Scientist: The target is small ribosomal subunit protein bS16 from Pseudomonas syringae pv. syringae: MLTIRLALGGSKKRPFYHLTVTDSRNARDGSHKEQVGFFNPVARGQEIRLSVNEERVNYWLSVGAQTSERVAQLLKEHNKTKAAA

The starting nanobody, numbered sequentially rather than by an antibody scheme, is: EVQLVESGGGLVQPGGSLRLSCAASGRTSDIIYEAWYRQAPGKGRELVAGILLGVTTLYADSVKGRFTISRDNAKNTLYLQMNSLRPEDTAVYYCVAITVDDDEGNPLSAKQSTYWGQGTLVTVSS

A model of the two together, with the target as the first chain:
């Protein structure tokens, strides 16, 4: 099963996450297919908190990929931000 | 909960045009992704076009330049404009929506759900 999930890229003190497409059939250590964005929960100043590559996410959703609960929340947050703008 | 109702299918000659509609009702503000799929007799279901966050579109190679996906946010309606129709476009066309539901009463994060319409038949006969 293809899944879009967060993968830790930073440290415990400065967490940083990639939105990563993976195939869950290969357990938790399965091969990564693509990084389609990032999430910086501790972003400040001019740092970008959430970046979504919409074209790639569109593709992966179109072929049946699922989102983890946290990625689903981030996509909804992204949608609200664009609607408000 | 989202309900999807397709309309606009019918019989058309090769080279003709049709416009499919998919009216959404219920918790439509939770929709993040919508698409049209089709299934020809004896074949699998295939993507025709998708639209992410109401803006970013993707098309199957077989329909690029002929089909256009769009959305009317005021009417909560998804459209597929099909031009230059061919006999191989004959299929049942399905509307799909993906929602993210807020789990307000559950400390766990939001949950994704997928909804399908019942389908509308398009027949292109030579």
């Amino acid at each position: 099963m293809l899944t879009i999930r967060l993968a830790l890229g930073g440290s415990k003190k400065r967490p940083f996450y990639h939105l990563t497409v993976t195939d869950s059939r290969n357990a938790r250590d399965g091969s990564h297919k693509e990084q389609v964005g990032f999430f910086n929960p501790v972003a400040r100043g001019q740092e970008i908190r959430l970046s979504v590559n919409e074209e790639r996410v569109n593709y992966w959703l179109s072929v049946g990929a699922q989102t983890s609960e946290r990625v689903a929340q981030l996509l909804k947050e992204h949608n609200k931000t664009k609607a408000a703008a | 909960e989202v309900q999807l109702v397709e309309s606009g299918g019918g019989l058309v000659q090769p080279g003709g045009s049709l416009r499919l509609s998919c009216a959404a009702s219920g918790r439509t503000s939770d929709i993040i992704y919508e698409a049209w799929y089709r299934q020809a007799p004896g074949k699998g279901r295939e993507l025709v076009a998708g639209i992410l966050l109401g803006v970013t579109t993707l098309y199957a190679d077989s329909v690029k330049g002929r089909f256009t996906i769009s959305r009317d946010n005021a009417k909560n309606t998804l459209y597929l404009q099909m031009n230059s129709l061919r006999p191989e476009d004959t299929a049942v066309y399905y509307c799909v929506a993906i929602t993210v539901d807020d789990d307000e009463g559950n400390p766990l994060s939001a949950k994704q759900s997928t909804y399908w319409g019942q389908g509308t038949l398009v027949t292109v006969s030579s």

Colleague: None of these binders has been made or assayed; their structures and binding effects are all predictions.

Scientist: What does the first step, D102A in the binder's CDR3, do?

Colleague: It is predicted to leave the complex about as stable, so the starting design remains the reference, the best so far. D102 forms a salt bridge with target K76, which alanine hardly reaches. That charge pair may be worth little, perhaps because water competes for both partners.

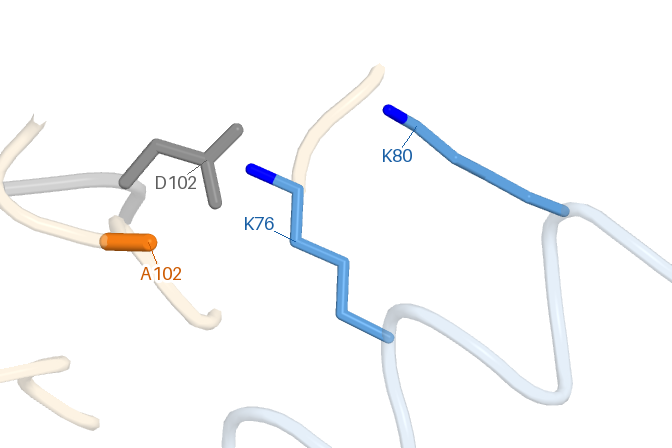
D102A beside target K76 and K80, with the old side chain gray, the new one orange and target residues blue. Throughout, dashed lines are the polar contacts of just the one model drawn; the text counts only contacts that most of the models share.

Scientist: What about Y33W in CDR1 together with V55T in CDR2?

Colleague: The pair is predicted to stabilize the complex and becomes the reference. Like tyrosine, W33 hydrogen-bonds to target N58 and rests against L61 and S62, though it no longer packs against N58. V55 only grazes target K82, whereas threonine's hydroxyl allows a hydrogen bond to it. The broader ring, the new bond or both could be responsible.

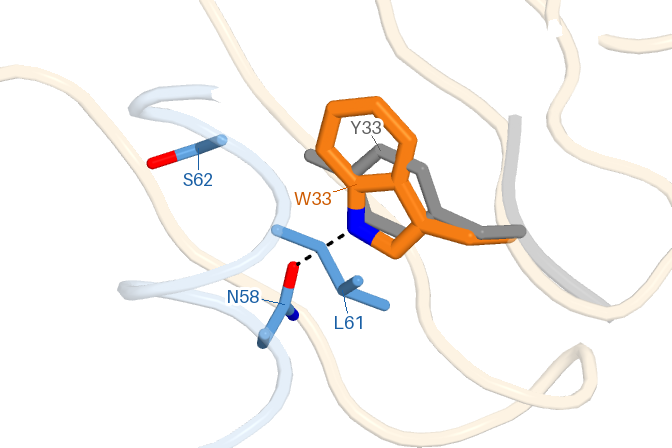
Y33W with target N58, L61 and S62.

Scientist: And Q112L, in CDR3?

Colleague: This mutation is also predicted to stabilize the complex, and it is carried forward. Glutamine's hydrogen bond to target T67 gives way to leucine packing against the same residue. Threonine has a methyl group as well as a hydroxyl, so a nonpolar partner may suit it while shedding water more easily.

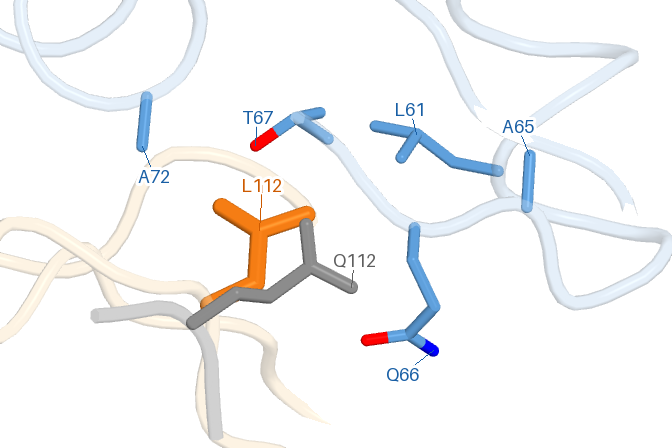
Q112L with target L61, A65, Q66, T67 and A72.

Scientist: How does P107E fare in the same loop?

Colleague: Predicted stability is essentially unchanged, and proline stays. Glutamate turns a glancing contact with target Q73 into packing and a hydrogen bond. The added contacts bring no evident benefit, possibly because they replace equally good ones with water.

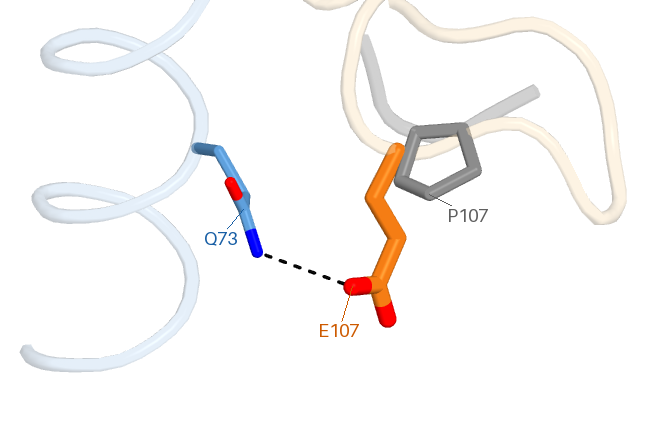
P107E with target Q73.

Scientist: What happens with A110L, further along CDR3?

Colleague: It is predicted to destabilize the complex, so the reference keeps alanine. A110 lies against target A72 and Q73, while leucine retains only Q73. The salt bridge from binder D102 to target K76 also disappears, though removing it earlier mattered little. The larger side chain may fit poorly and shift the loop.

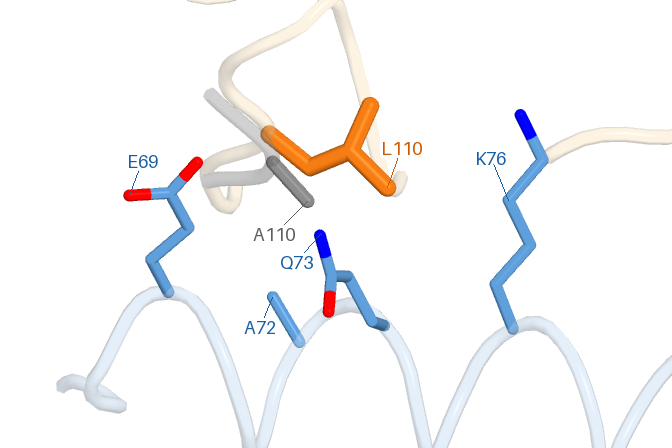
A110L with target E69, A72, Q73 and K76.

Scientist: The next step combines L58S in CDR2 with K111M in CDR3.

Colleague: Together they are predicted to destabilize the complex greatly, and neither is kept. In the reference, binder L58 packs against target N58 and Y59, while K111 just brushes target A72. The variant cannot be placed reliably on the target, so its contacts are unknown. Losing leucine's nonpolar surface is a plausible cause, but this step cannot separate the mutations.

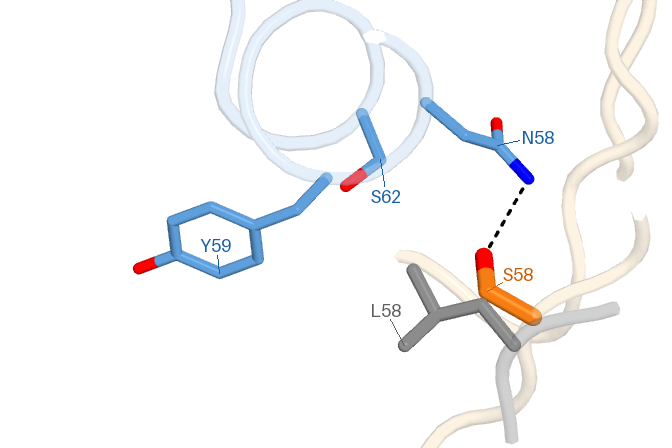
L58S with target N58, Y59 and S62.

Scientist: What does L53F do in CDR2?

Colleague: It is predicted to stabilize the complex by a large margin, giving a new reference. Leucine contacts target H78, N79 and K82. Phenylalanine keeps those and adds E54 and L75. Its broad, flat ring probably fills the space between these helical parts of the target more completely.

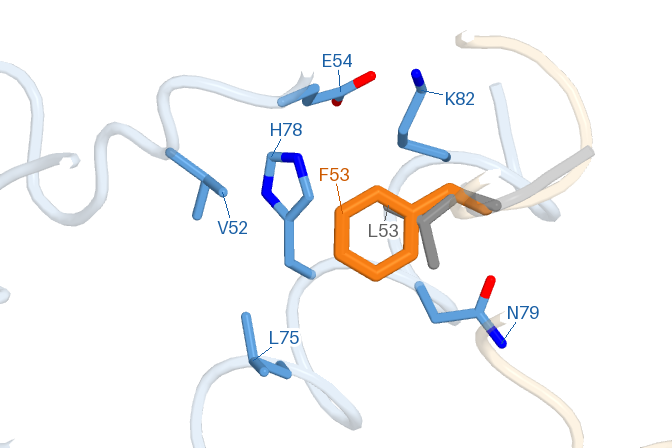
L53F with target V52, E54, L75, H78, N79 and K82.

Scientist: And F53V, at that same position?

Colleague: Valine is predicted to destabilize the complex, so F53 stays. The short side chain still meets target N79 and K82 but gives up E54, L75 and H78, and binder T55 loses its hydrogen bond to K82. A new backbone hydrogen bond from binder G50 to target N58 apparently cannot make up for the lost reach.

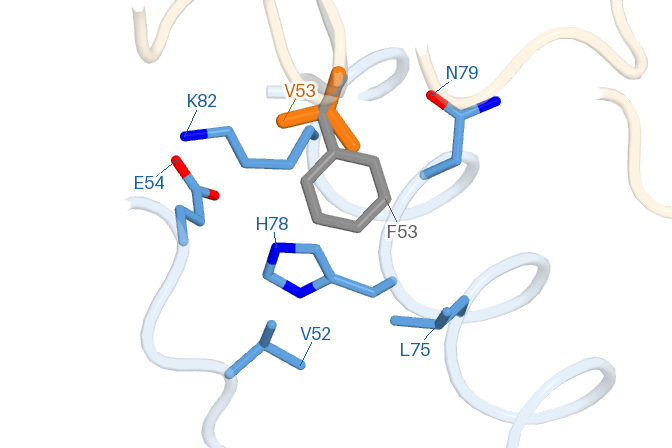
F53V with target V52, E54, L75, H78, N79 and K82.

Scientist: Back in CDR3, what comes of L108K?

Colleague: The complex is predicted to be about equally stable, and the reference stands. Leucine and lysine alike only skim target E69 and Q73. Lysine could in principle pair with the glutamate, but no salt bridge appears in the model.

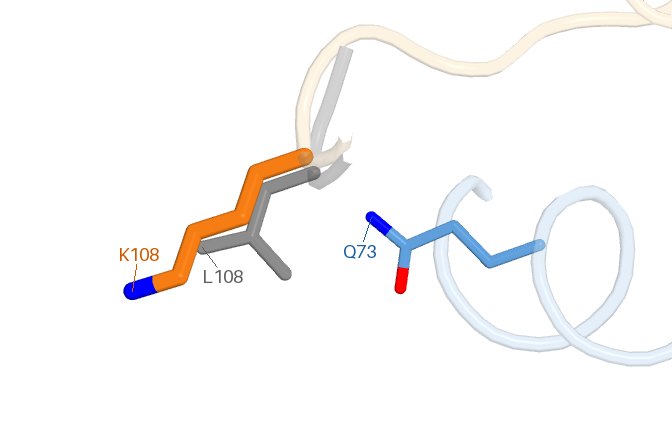
L108K with target Q73.

Scientist: How about I98V, also in CDR3?

Colleague: It makes no appreciable difference to predicted stability, and isoleucine is retained. I98 leans on target L61, whereas the shorter valine has no consistent contact with the target. That bit of hydrophobic packing seems to contribute little.

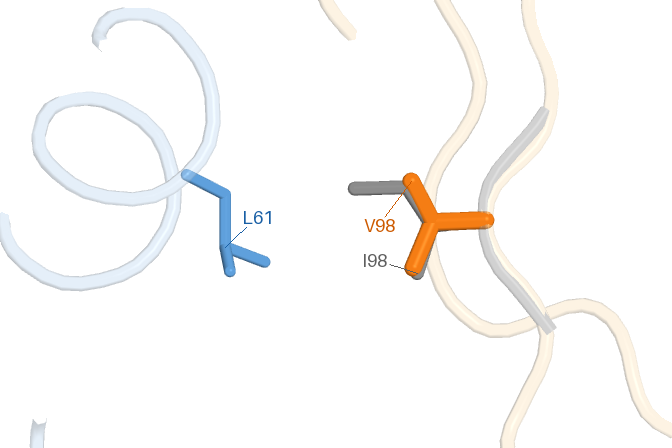
I98V with target L61.

Scientist: Suppose F53W and P107Y come together.

Colleague: That combination is predicted to destabilize the complex and is dropped. W53 keeps target E54, L75, H78 and N79, adds V52 and hydrogen-bonds to the backbone of L75, but loses K82. Y107 sits against target Q73, as proline does in the current reference. Tryptophan may be too bulky for a comfortable fit, although this step alone cannot assign the loss.

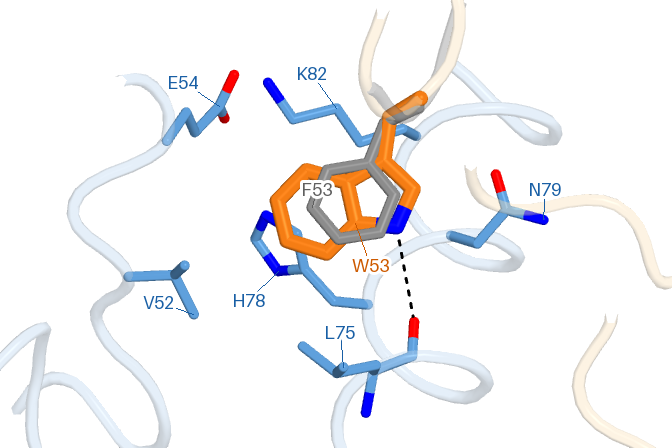
F53W with target V52, E54, L75, H78, N79 and K82.

Scientist: What is the effect of P107R?

Colleague: It is predicted to be neutral, so the reference is unchanged. Arginine packs against target Q73 just as proline does. With glutamate also tolerated here, the position seems to have no preference for either charge.

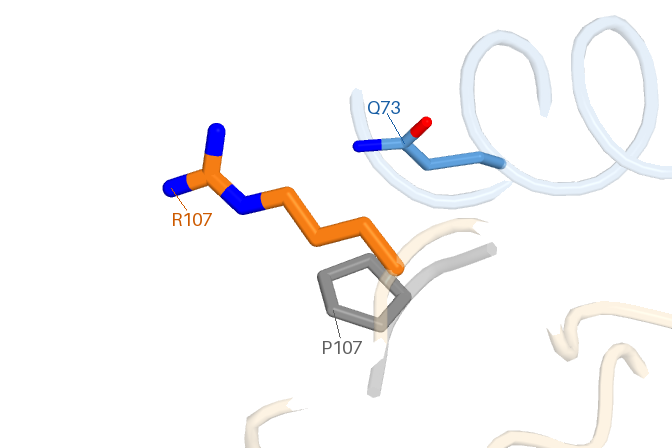
P107R with target Q73.

Scientist: And W33L in CDR1 with L108S in CDR3?

Colleague: These mutations are predicted to destabilize the complex and are not carried forward. L33 packs against target N58 and L61, but lacks tryptophan's hydrogen bond to N58 and its contact with S62. Binder G50 gains a backbone hydrogen bond to N58. S108 stays on the fringe of target E69 and Q73, like leucine. The contacts point toward position 33, where leucine has no ring or polar group, but neither mutation is isolated.

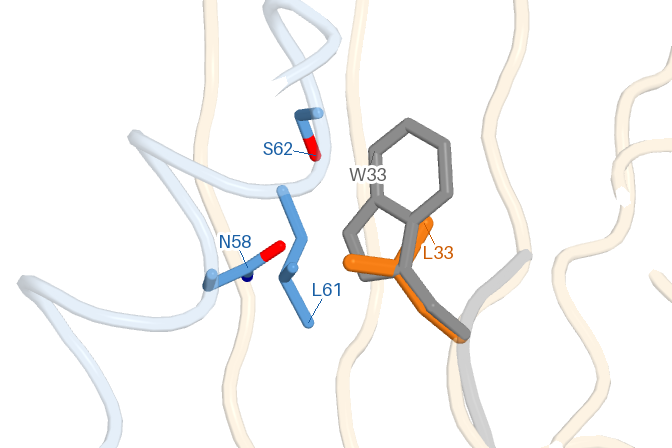
W33L with target N58, L61 and S62.

Scientist: What about L52H, in CDR2?

Colleague: Histidine is predicted to destabilize the complex severely, so leucine remains. Both lie against target E54, V57 and N58. The variant even gains packing between binder W33 and target N58, and a backbone hydrogen bond from binder P107 to target Q73, so the contacts don't explain the result. One possibility is that burying a polar ring against V57 is costly.

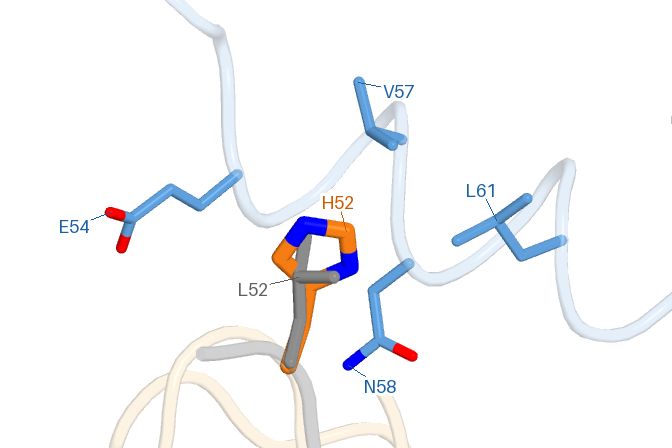
L52H with target E54, V57, N58 and L61.

Scientist: How does P107Y do by itself?

Colleague: Predicted stability holds about level, and proline stays. Either residue rests on target Q73. Since tyrosine alone is tolerated, the earlier loss with F53W and P107Y most likely comes from the tryptophan, despite its extra hydrogen bond.

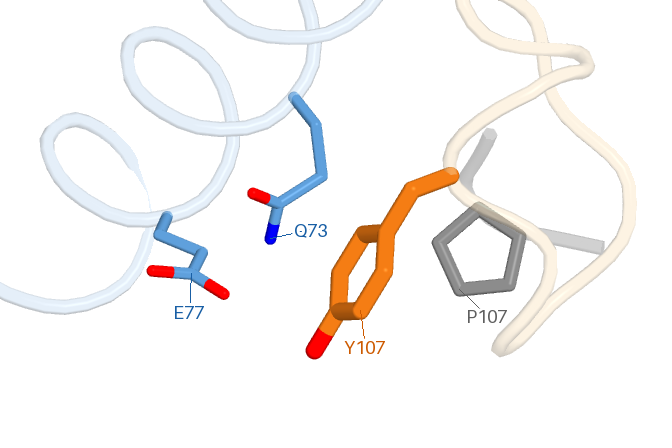
P107Y with target Q73 and E77.

Scientist: And L58F in the binder's CDR2?

Colleague: This step is predicted to destabilize the complex, leaving the reference as it is. Leucine touches target N58 and Y59, but phenylalanine keeps only N58, and binder T56 loses its packing against target E55. The rigid ring may fit less well than a branched chain. A preference for leucine's shape would also agree with the step containing L58S.

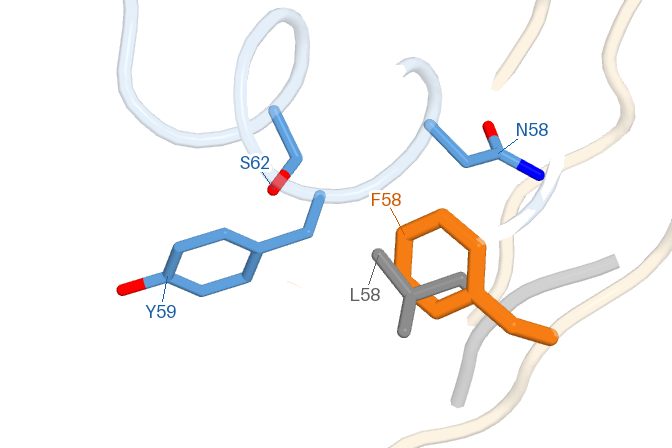
L58F with target N58, Y59 and S62.

Scientist: What follows from I31L in CDR1 plus P107L in CDR3?

Colleague: The pair is predicted neither to stabilize nor to destabilize the complex noticeably, and is not kept. Binder residue 31 hydrogen-bonds to target N79 through its backbone, which either side chain allows. L107 makes less contact with target Q73 than proline does, and binder A110 loses target A72, with no evident net cost.

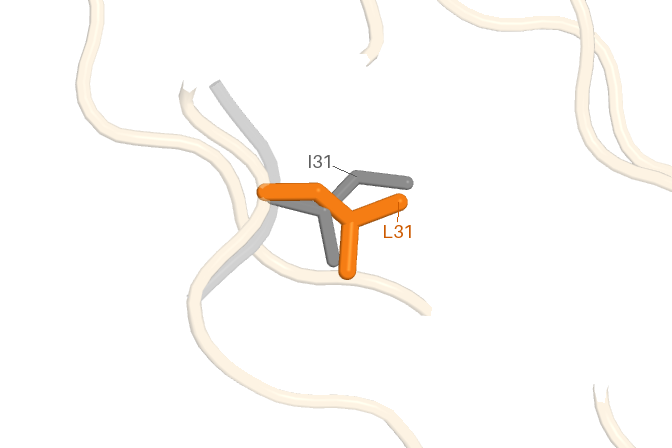
I31L, with no target residue near enough to be drawn.

Scientist: And T56V in CDR2 with L112A in CDR3?

Colleague: They are predicted to destabilize the complex, so both are left out. V56 preserves the packing against target E54 and E55 and the backbone hydrogen bond to N58, but without a hydroxyl it cannot hydrogen-bond to E54. A112 scarcely reaches target T67 and A72, where leucine packs against T67. Elsewhere, binder V100 gains a backbone hydrogen bond to target K76, and P107 loses its packing against target Q73. Either mutation, or both, could account for the decline.

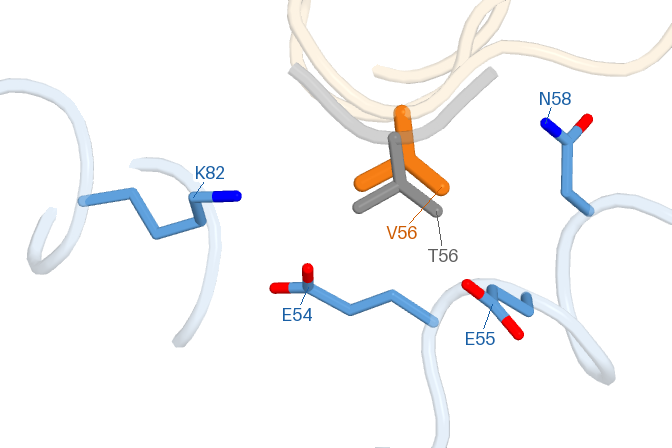
T56V with target E54, E55, N58 and K82.

Scientist: Which design comes out best overall?

Colleague: The one carrying Y33W, L53F, V55T and Q112L. Its interface is modelled with confidence, and its complex is predicted to be far more stable than the starting one. Its sequence is: EVQLVESGGGLVQPGGSLRLSCAASGRTSDIIWEAWYRQAPGKGRELVAGILFGTTTLYADSVKGRFTISRDNAKNTLYLQMNSLRPEDTAVYYCVAITVDDDEGNPLSAKLSTYWGQGTLVTVSS

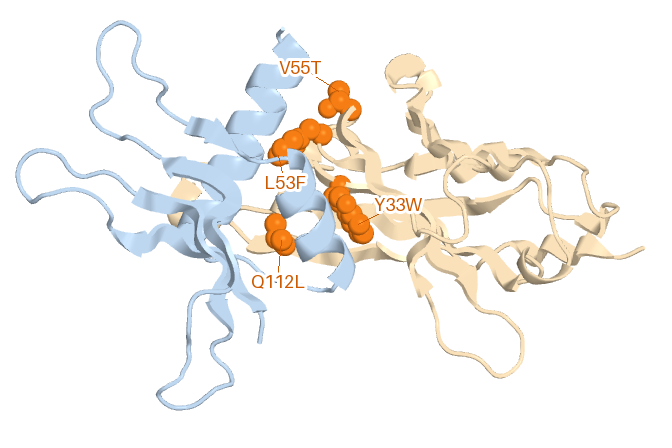
The whole final complex, with the target pale blue, the binder pale orange and the side chains that differ from the start as orange spheres.

Scientist: So what does this target want from a binder?

Colleague: The predictions favor well-fitted nonpolar side chains against its helices, especially from CDR2. That means phenylalanine at binder position 53, reaching from target E54 to L75, H78, N79 and K82, leucine at 52 against target V57, and leucine at 58 against target N58 and Y59. In CDR3, they favor a small alanine at 110 and leucine at 112 beside target T67. They also lean toward hydrogen-bonding side chains at binder W33, T55 and T56, facing target N58, K82 and E54 respectively, though that evidence comes only from paired mutations.

They disfavor histidine at 52, valine and probably tryptophan at 53, phenylalanine and possibly serine at 58, and leucine's bulk at 110. The substitutions at binder positions 31, 98, 102 and 107, and lysine at 108, change little. Across these variants, the size and shape of a side chain in the packed regions appear to matter more to predicted stability than an extra polar contact.